Client: Which surface does this minibinder cover? Its target is a surface-adhesin protein E-like domain-containing protein from Methylocystis.

Target: MKAPVVFLAAALAQAPVSAAEWLLVSQDGFSKIYIDPASRKIAGDIASVAALTDYDPRAPEAASFKLSEKGLSEIESVRLDCGRRQYSSGGGRWFAGQMADGAARSDYPAKTAWSKVPSFYDGLYAKVCAKN

Starting binder: PRERLTPEEREIFLQALRLLQILNPDFRGLDEDDVDSDGFFSRELIDEIRAIAERNGDKAAAAAAFYDYLLEVLRKR

Backbone model:
């Protein structure tokens, strides 16, 4: 009757969610931005992904950034409209240490409004919405 | 109006805008064109960034001071 797609199903079963690991998508002298590829979801033009931003406390901007009050990293649920190059926050949370280490700090809620992709997310947008 | 900032003043503005976006997620969708096109570049705002640039030799300190000003202005809207 129907031959099941055994090899593809077996390969998917053997490639479990083994790497919820942070993939670097952009950086400058102040911060590095990563995504969790396993969190990426796409429905039509709308994509979402968990983004981690890691801040360097030794960067020249550190004094003005008030890192001791916010924390050294944050994770945001980033929503993108890839057809219109728009962004919306799905909410986020700051962490005391780098790479989401240490105590969870303040969080911020999801938004319903769409806006331009902030320039610090240009690399994230390119990676998540890539057609190239 | 689109009054011309010096390159140094523009760097201070852009760094302050980045700080605003990082520290205030509600403003992450706000870029230079939105600030400029919405009238944020009033004469008062131009005068303030120039005063800040003159009294701060350190660009990071100037950007932090202008960030505080921007945040106060935006909270009054």
């Amino acid at each position: 009757m129907k031959a099941p797609v055994v090899f593809l199903a077996a390969a998917l079963a053997q490639a479990p969610v083994s790497a919820a690991e942070w993939l670097l998508v952009s950086q400058d002298g102040f911060s590095k931005i990563y995504i969790d590829p396993a969190s990426r979801k796409i429905a039509g033009d709308i994509a979402s992904v968990a983004a981690l931003t890691d801040y360097d406390p030794r960067a020249p901007e550190a004094a003005s950034f008030k890192l001791s009050e916010k924390g050294l990293s944050e994770i945001e649920s980033v929503r993108l409209d890839c057809g219109r190059r728009q962004y919306s926050s799905g909410g986020g949370r700051w962490f005391a240490g780098q790479m989401a280490d240490g105590a969870a700090r303040s969080d911020y809620p999801a938004k319903t409004a769409w806006s331009k992709v902030p320039s610090f997310y240009d690399g994230l947008y390119a990676k998540v919405c890539a057609k190239n | 109006p689109r009054e011309r900032l010096t390159p140094e003043e523009r760097e201070i503005f852009l760094q302050a805008l980045r700080l605003l976006q990082i520290l205030n997620p509600d403003f992450r969708g706000l870029d230079e064109d939105d600030v400029d096109s919405d009238g944020f570049f009033s004469r008062e705002l131009i005068d303030e960034i120039r005063a800040i640039a003159e009294r701060n030799g350190d660009k990071a300190a100037a950007a932090a001071a202008f960030y505080d000003y921007l945040l106060e202005v935006l909270r009054k809207r």

Consultant: It covers strands, loops and a helical stretch, where aromatic side chains lie among charged ones. All structures and binding outcomes here are computed, with nothing measured in an assay.

Client: In the first trial, how would tyrosine in place of Gln15, asparagine in place of Arg18, methionine in place of Gln21 and methionine in place of Asp34 change the interaction?

Consultant: They are predicted to weaken it greatly, leaving no reliable binding position. The target's Asp28 and Lys116 lose their salt-bridge partners, Arg18 and Asp34, but no single mutation can be blamed.

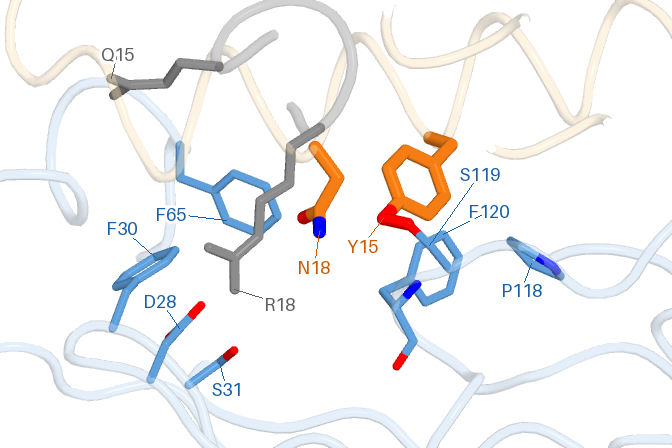
Asparagine in place of Arg18 and tyrosine in place of Gln15 near target Asp28 and Phe65, with old side chains gray, new ones orange and target residues blue. Each close-up shows one of several predicted models, with close polar atoms joined by dashes; the text follows the consensus of the predictions, so the two can differ.

Client: True or false: with glutamine in place of Glu9 and arginine in place of Gln15, the binder holds less well than the starting design.

Consultant: False; predicted binding is about equal. Arg15 forms a salt bridge with the target's Glu61, to no evident benefit, and position 9 stays off the interface. Neither is kept.

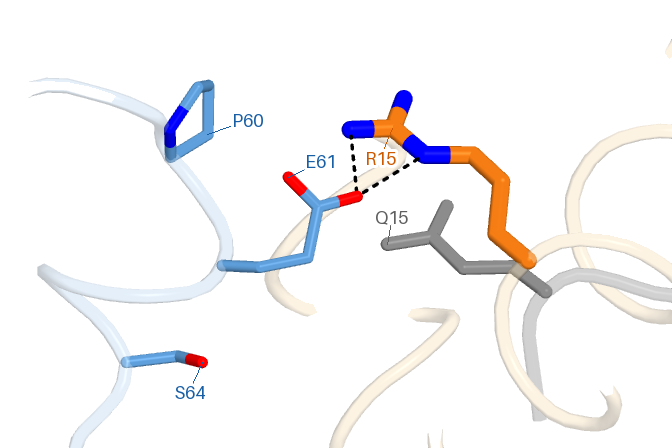
Arginine in place of Gln15, with target Pro60, Glu61 and Ser64.

Client: Does the variant with methionine in place of Leu23 and arginine in place of Ala60 lose affinity?

Consultant: No, it gains predicted affinity and becomes the current lead. In the first helix, Leu23 touches the target's Phe65 and Lys70; flexible Met23 also reaches Phe30, Tyr55, Leu67 and Trp94. From the third helix, Arg60 pairs with the target's Glu61 and hydrogen-bonds to its Gly29 backbone. Either mutation could explain the gain.

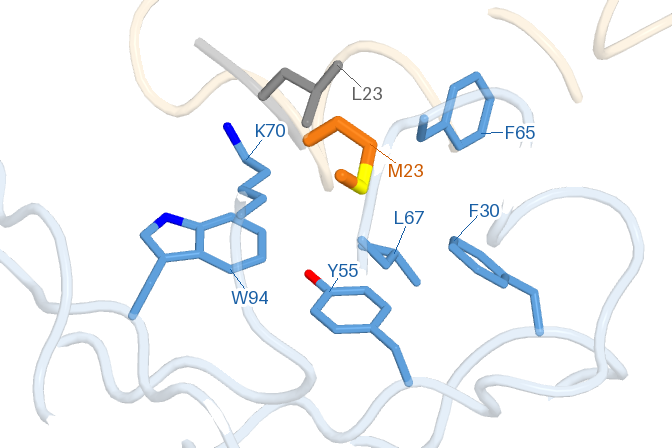
Methionine in place of Leu23, among target Phe30, Tyr55, Phe65 and Trp94.

Client: How would histidine in place of Arg28, in the binder's loop, affect binding?

Consultant: The model expects a severe weakening, with no dependable placement. Arg28 makes salt bridges with the target's Glu74 and Glu76, hydrogen-bonds to Tyr108 and rests against Tyr87 and Phe120. Histidine, shorter and mostly neutral, probably cannot serve this acidic, aromatic site.

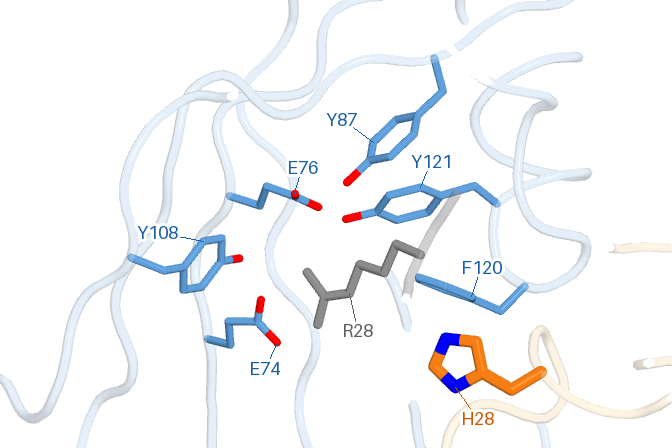
Histidine in place of Arg28, overlaid on the earlier pose beside target Glu74, Glu76 and Tyr108.

Client: True or false: methionine in place of Ile22 binds less well than the current lead.

Consultant: False; it is predicted to bind better, and is carried forward. Both side chains lie against the target's Tyr55 and Phe120, so the contacts don't explain the gain. An unbranched chain may fit more comfortably.

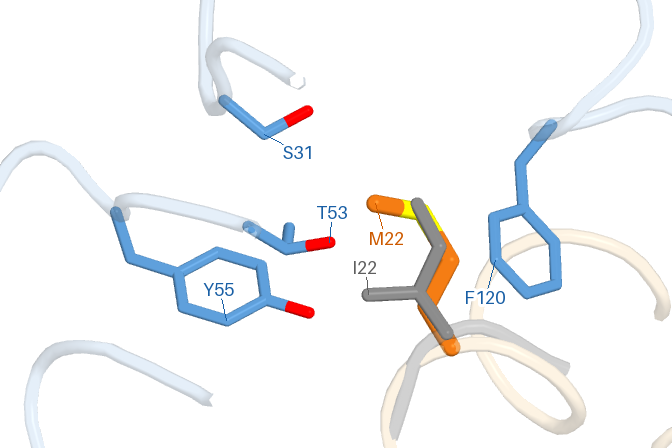
Methionine in place of Ile22, beside target Tyr55 and Phe120.

Client: Is affinity lost with serine in place of both Arg18 and Asp26, leucine in place of Arg28 and isoleucine in place of Arg60?

Consultant: Yes, heavily, in the prediction, and no convincing complex emerges. The mutations remove charges that pair with the target's Asp28, Lys111, Glu74, Glu76 and Glu61. Losing Arg28 might alone suffice.

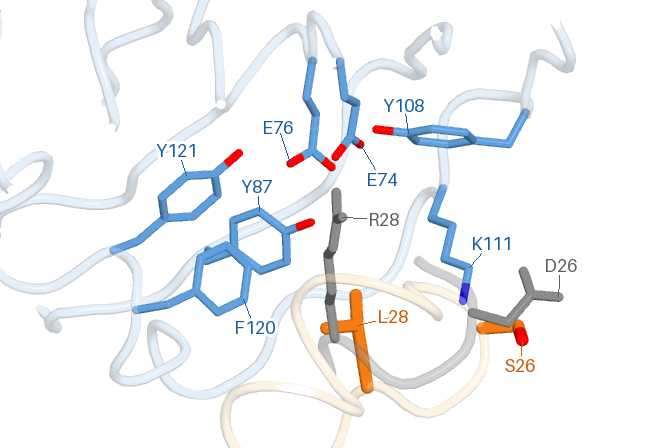
Leucine in place of Arg28 and serine in place of Asp26, overlaid on the earlier pose near target Glu74, Glu76 and Lys111.

Client: What would arginine in place of Leu19, histidine in place of Gln21, serine in place of Asn56 and isoleucine in place of Ala64 do?

Consultant: They would strengthen the modelled interaction, and all enter the current lead. Arg19 keeps leucine's packing against the target's Phe30 and Phe65 while adding salt bridges to Asp28 and Glu61. His21 reaches target Pro118 as well as Phe120, and the bulkier Ile64 meets target Pro60 and Glu61. Ser56 makes no lasting contact. The credit cannot be divided.

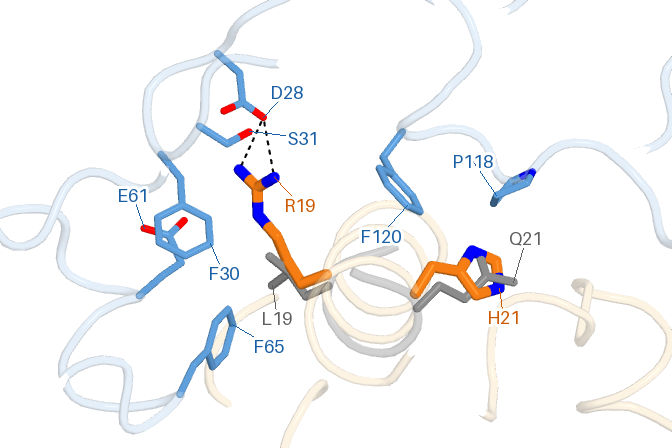
Arginine in place of Leu19 and histidine in place of Gln21, with target Asp28, Glu61, Pro118 and Phe120.

Client: True or false: glutamate in place of Arg18 with threonine in place of Met22 binds less well.

Consultant: True; predicted binding is far poorer, without a trustworthy pose. Glutamate would likely repel the target's Asp28, and small, polar threonine may suit its Tyr55 and Phe120 poorly.

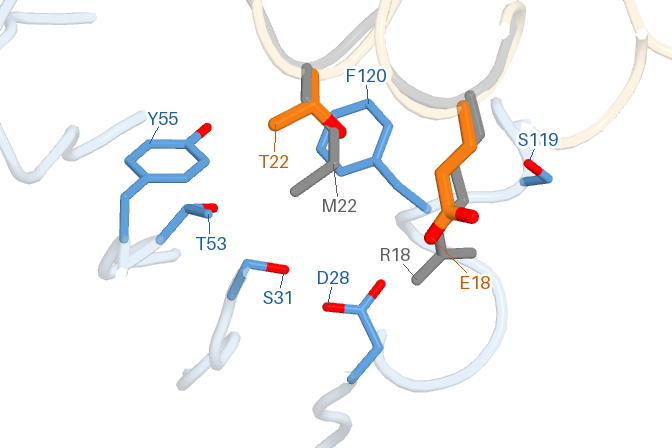
Threonine in place of Met22 and glutamate in place of Arg18, overlaid on the earlier pose near target Asp28 and Tyr55.

Client: Does serine in place of Lys76 cost affinity?

Consultant: No, computed affinity is preserved. Neither residue, at the end of the binder's third helix, steadily touches the target. Lys76 stays.

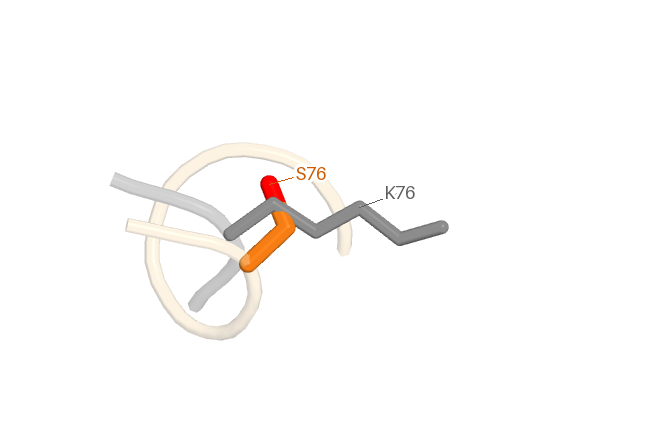
Serine in place of Lys76, with no target residue nearby.

Client: How would lysine in place of Arg18 change the interaction?

Consultant: It likely wouldn't, by prediction. Lysine keeps the salt bridge to the target's Asp28 and the packing on Phe120, suggesting either long, positive side chain serves. Arg18 remains.

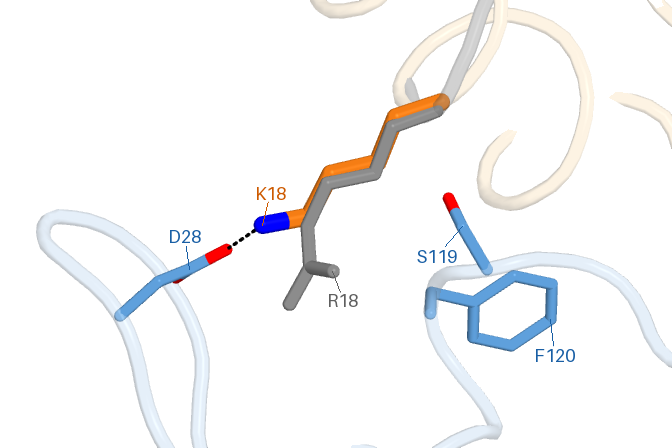
Lysine in place of Arg18, with target Asp28 and Phe120.

Client: True or false: binding suffers with leucine in place of Arg19, isoleucine in place of Met22, and alanine in place of both Arg60 and Ile64.

Consultant: True, and the predicted drop is large. Restoring these starting residues removes their salt bridges to the target's Asp28 and Glu61, and Met23 loses its backbone hydrogen bond to target Lys70. Nonpolar packing partly survives but apparently cannot compensate.

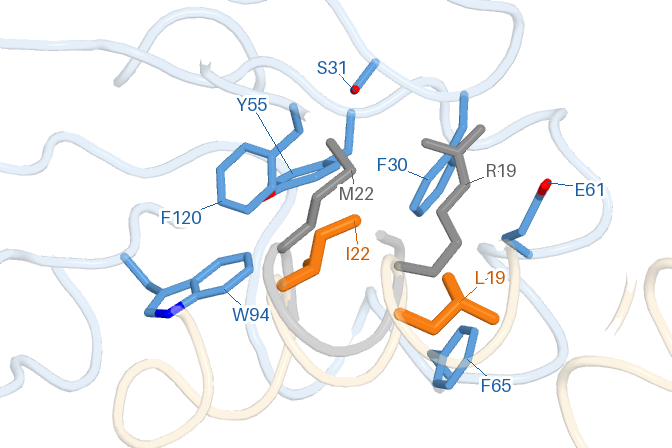
Isoleucine in place of Met22 and leucine in place of Arg19, near target Tyr55, Glu61 and Phe65.

Client: Does the variant with leucine in place of Asp68 lose affinity?

Consultant: Yes, much of its predicted affinity. Asp68, in the third helix, only grazes the target's Ser64, and leucine makes no steady contact. The effect may be indirect: the binder's Arg60 loses target Gly29 and Pro60, and its His21 loses Pro118.

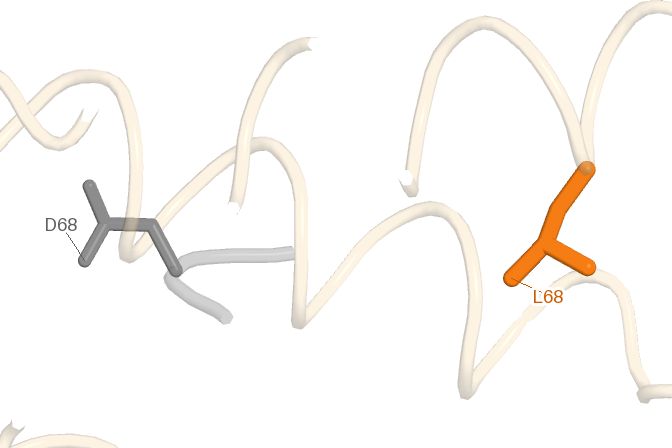
Leucine in place of Asp68, with the old binder overlaid on the new pose and no target residue nearby.

Client: How would glutamate in place of Asp26 alter binding?

Consultant: Hardly at all, the model suggests. This loop position trades a salt bridge with the target's Lys111 for a backbone hydrogen bond, so that bridge seems dispensable. Asp26 stays.

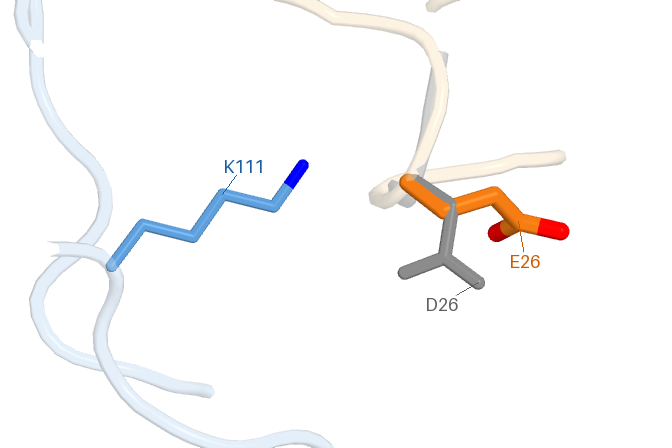
Glutamate in place of Asp26, beside target Lys111.

Client: True or false: lysine in place of His21 with phenylalanine in place of Met23 falls short of the current lead.

Consultant: True; predicted binding is much weaker, and the binder shifts. Lys21 only skims the target's Pro118 and Phe120, while Phe23 loses packing against Lys70 and Trp94. A rigid ring may fit badly there, though either mutation could be responsible.

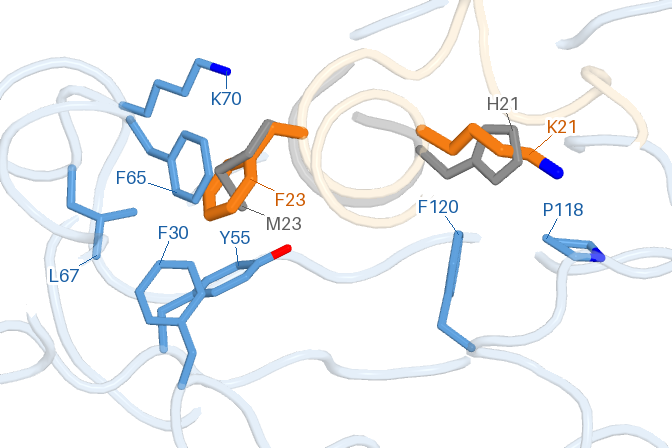
Phenylalanine in place of Met23 and lysine in place of His21, with target Tyr55, Phe65, Pro118 and Phe120.

Client: Is affinity lost with histidine in place of Asn24 and glutamate in place of Phe40?

Consultant: No, it is expected to hold. Both are loop positions: His24 just brushes the target's Lys70, and position 40 has no steady contact either way. Neither is adopted.

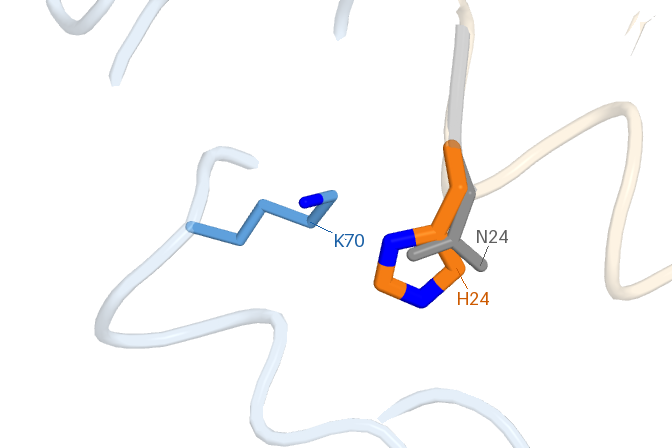
Histidine in place of Asn24, near target Lys70.

Client: What would lysine in place of Arg18 with valine in place of Met22 do?

Consultant: They would weaken predicted binding, so the current lead stands. Lys18 alone is tolerated, which points to valine. It still touches the target's Tyr55 and Phe120, even adding a backbone hydrogen bond to Tyr55, but its short, branched chain may fill the space less well.

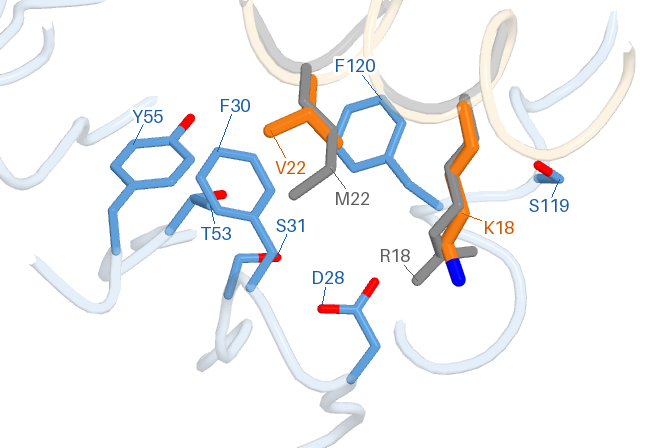
Valine in place of Met22 and lysine in place of Arg18, with target Asp28, Tyr55 and Phe120.

Client: Which design is best overall?

Consultant: The one carrying Arg19, His21, Met22, Met23, Ser56, Arg60 and Ile64, predicted to bind far better than the start: PRERLTPEEREIFLQALRRLHMMNPDFRGLDEDDVDSDGFFSRELIDEIRAIAERSGDKRAAAIAFYDYLLEVLRKR

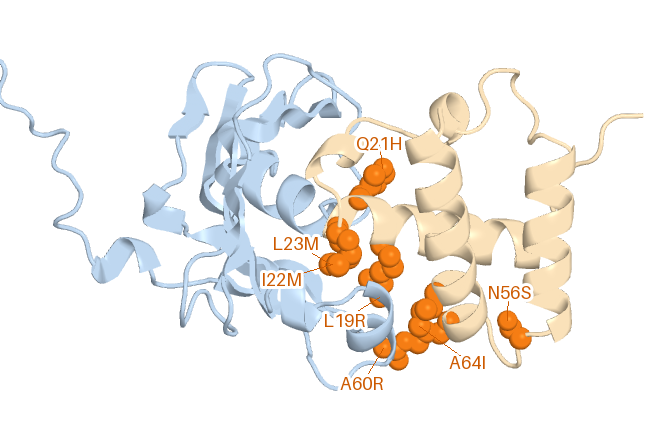
The final complex, with the target pale blue, the binder pale orange and changed side chains as orange spheres.

Client: What does this target want from a binder?

Consultant: The predictions favor flexible nonpolar side chains on its aromatic patch, with positive charges for its acids. Binder position 28 needs arginine's reach toward target Glu74 and Glu76, and position 18 takes arginine or lysine against Asp28. Methionine at 22 beats isoleucine and apparently valine. The binder's Met23, Arg19, His21, Arg60 and Ile64 are favored too, though only as parts of combinations. Avoid stripping those positive charges, putting leucine at 68, or pairing phenylalanine at 23 with lysine at 21.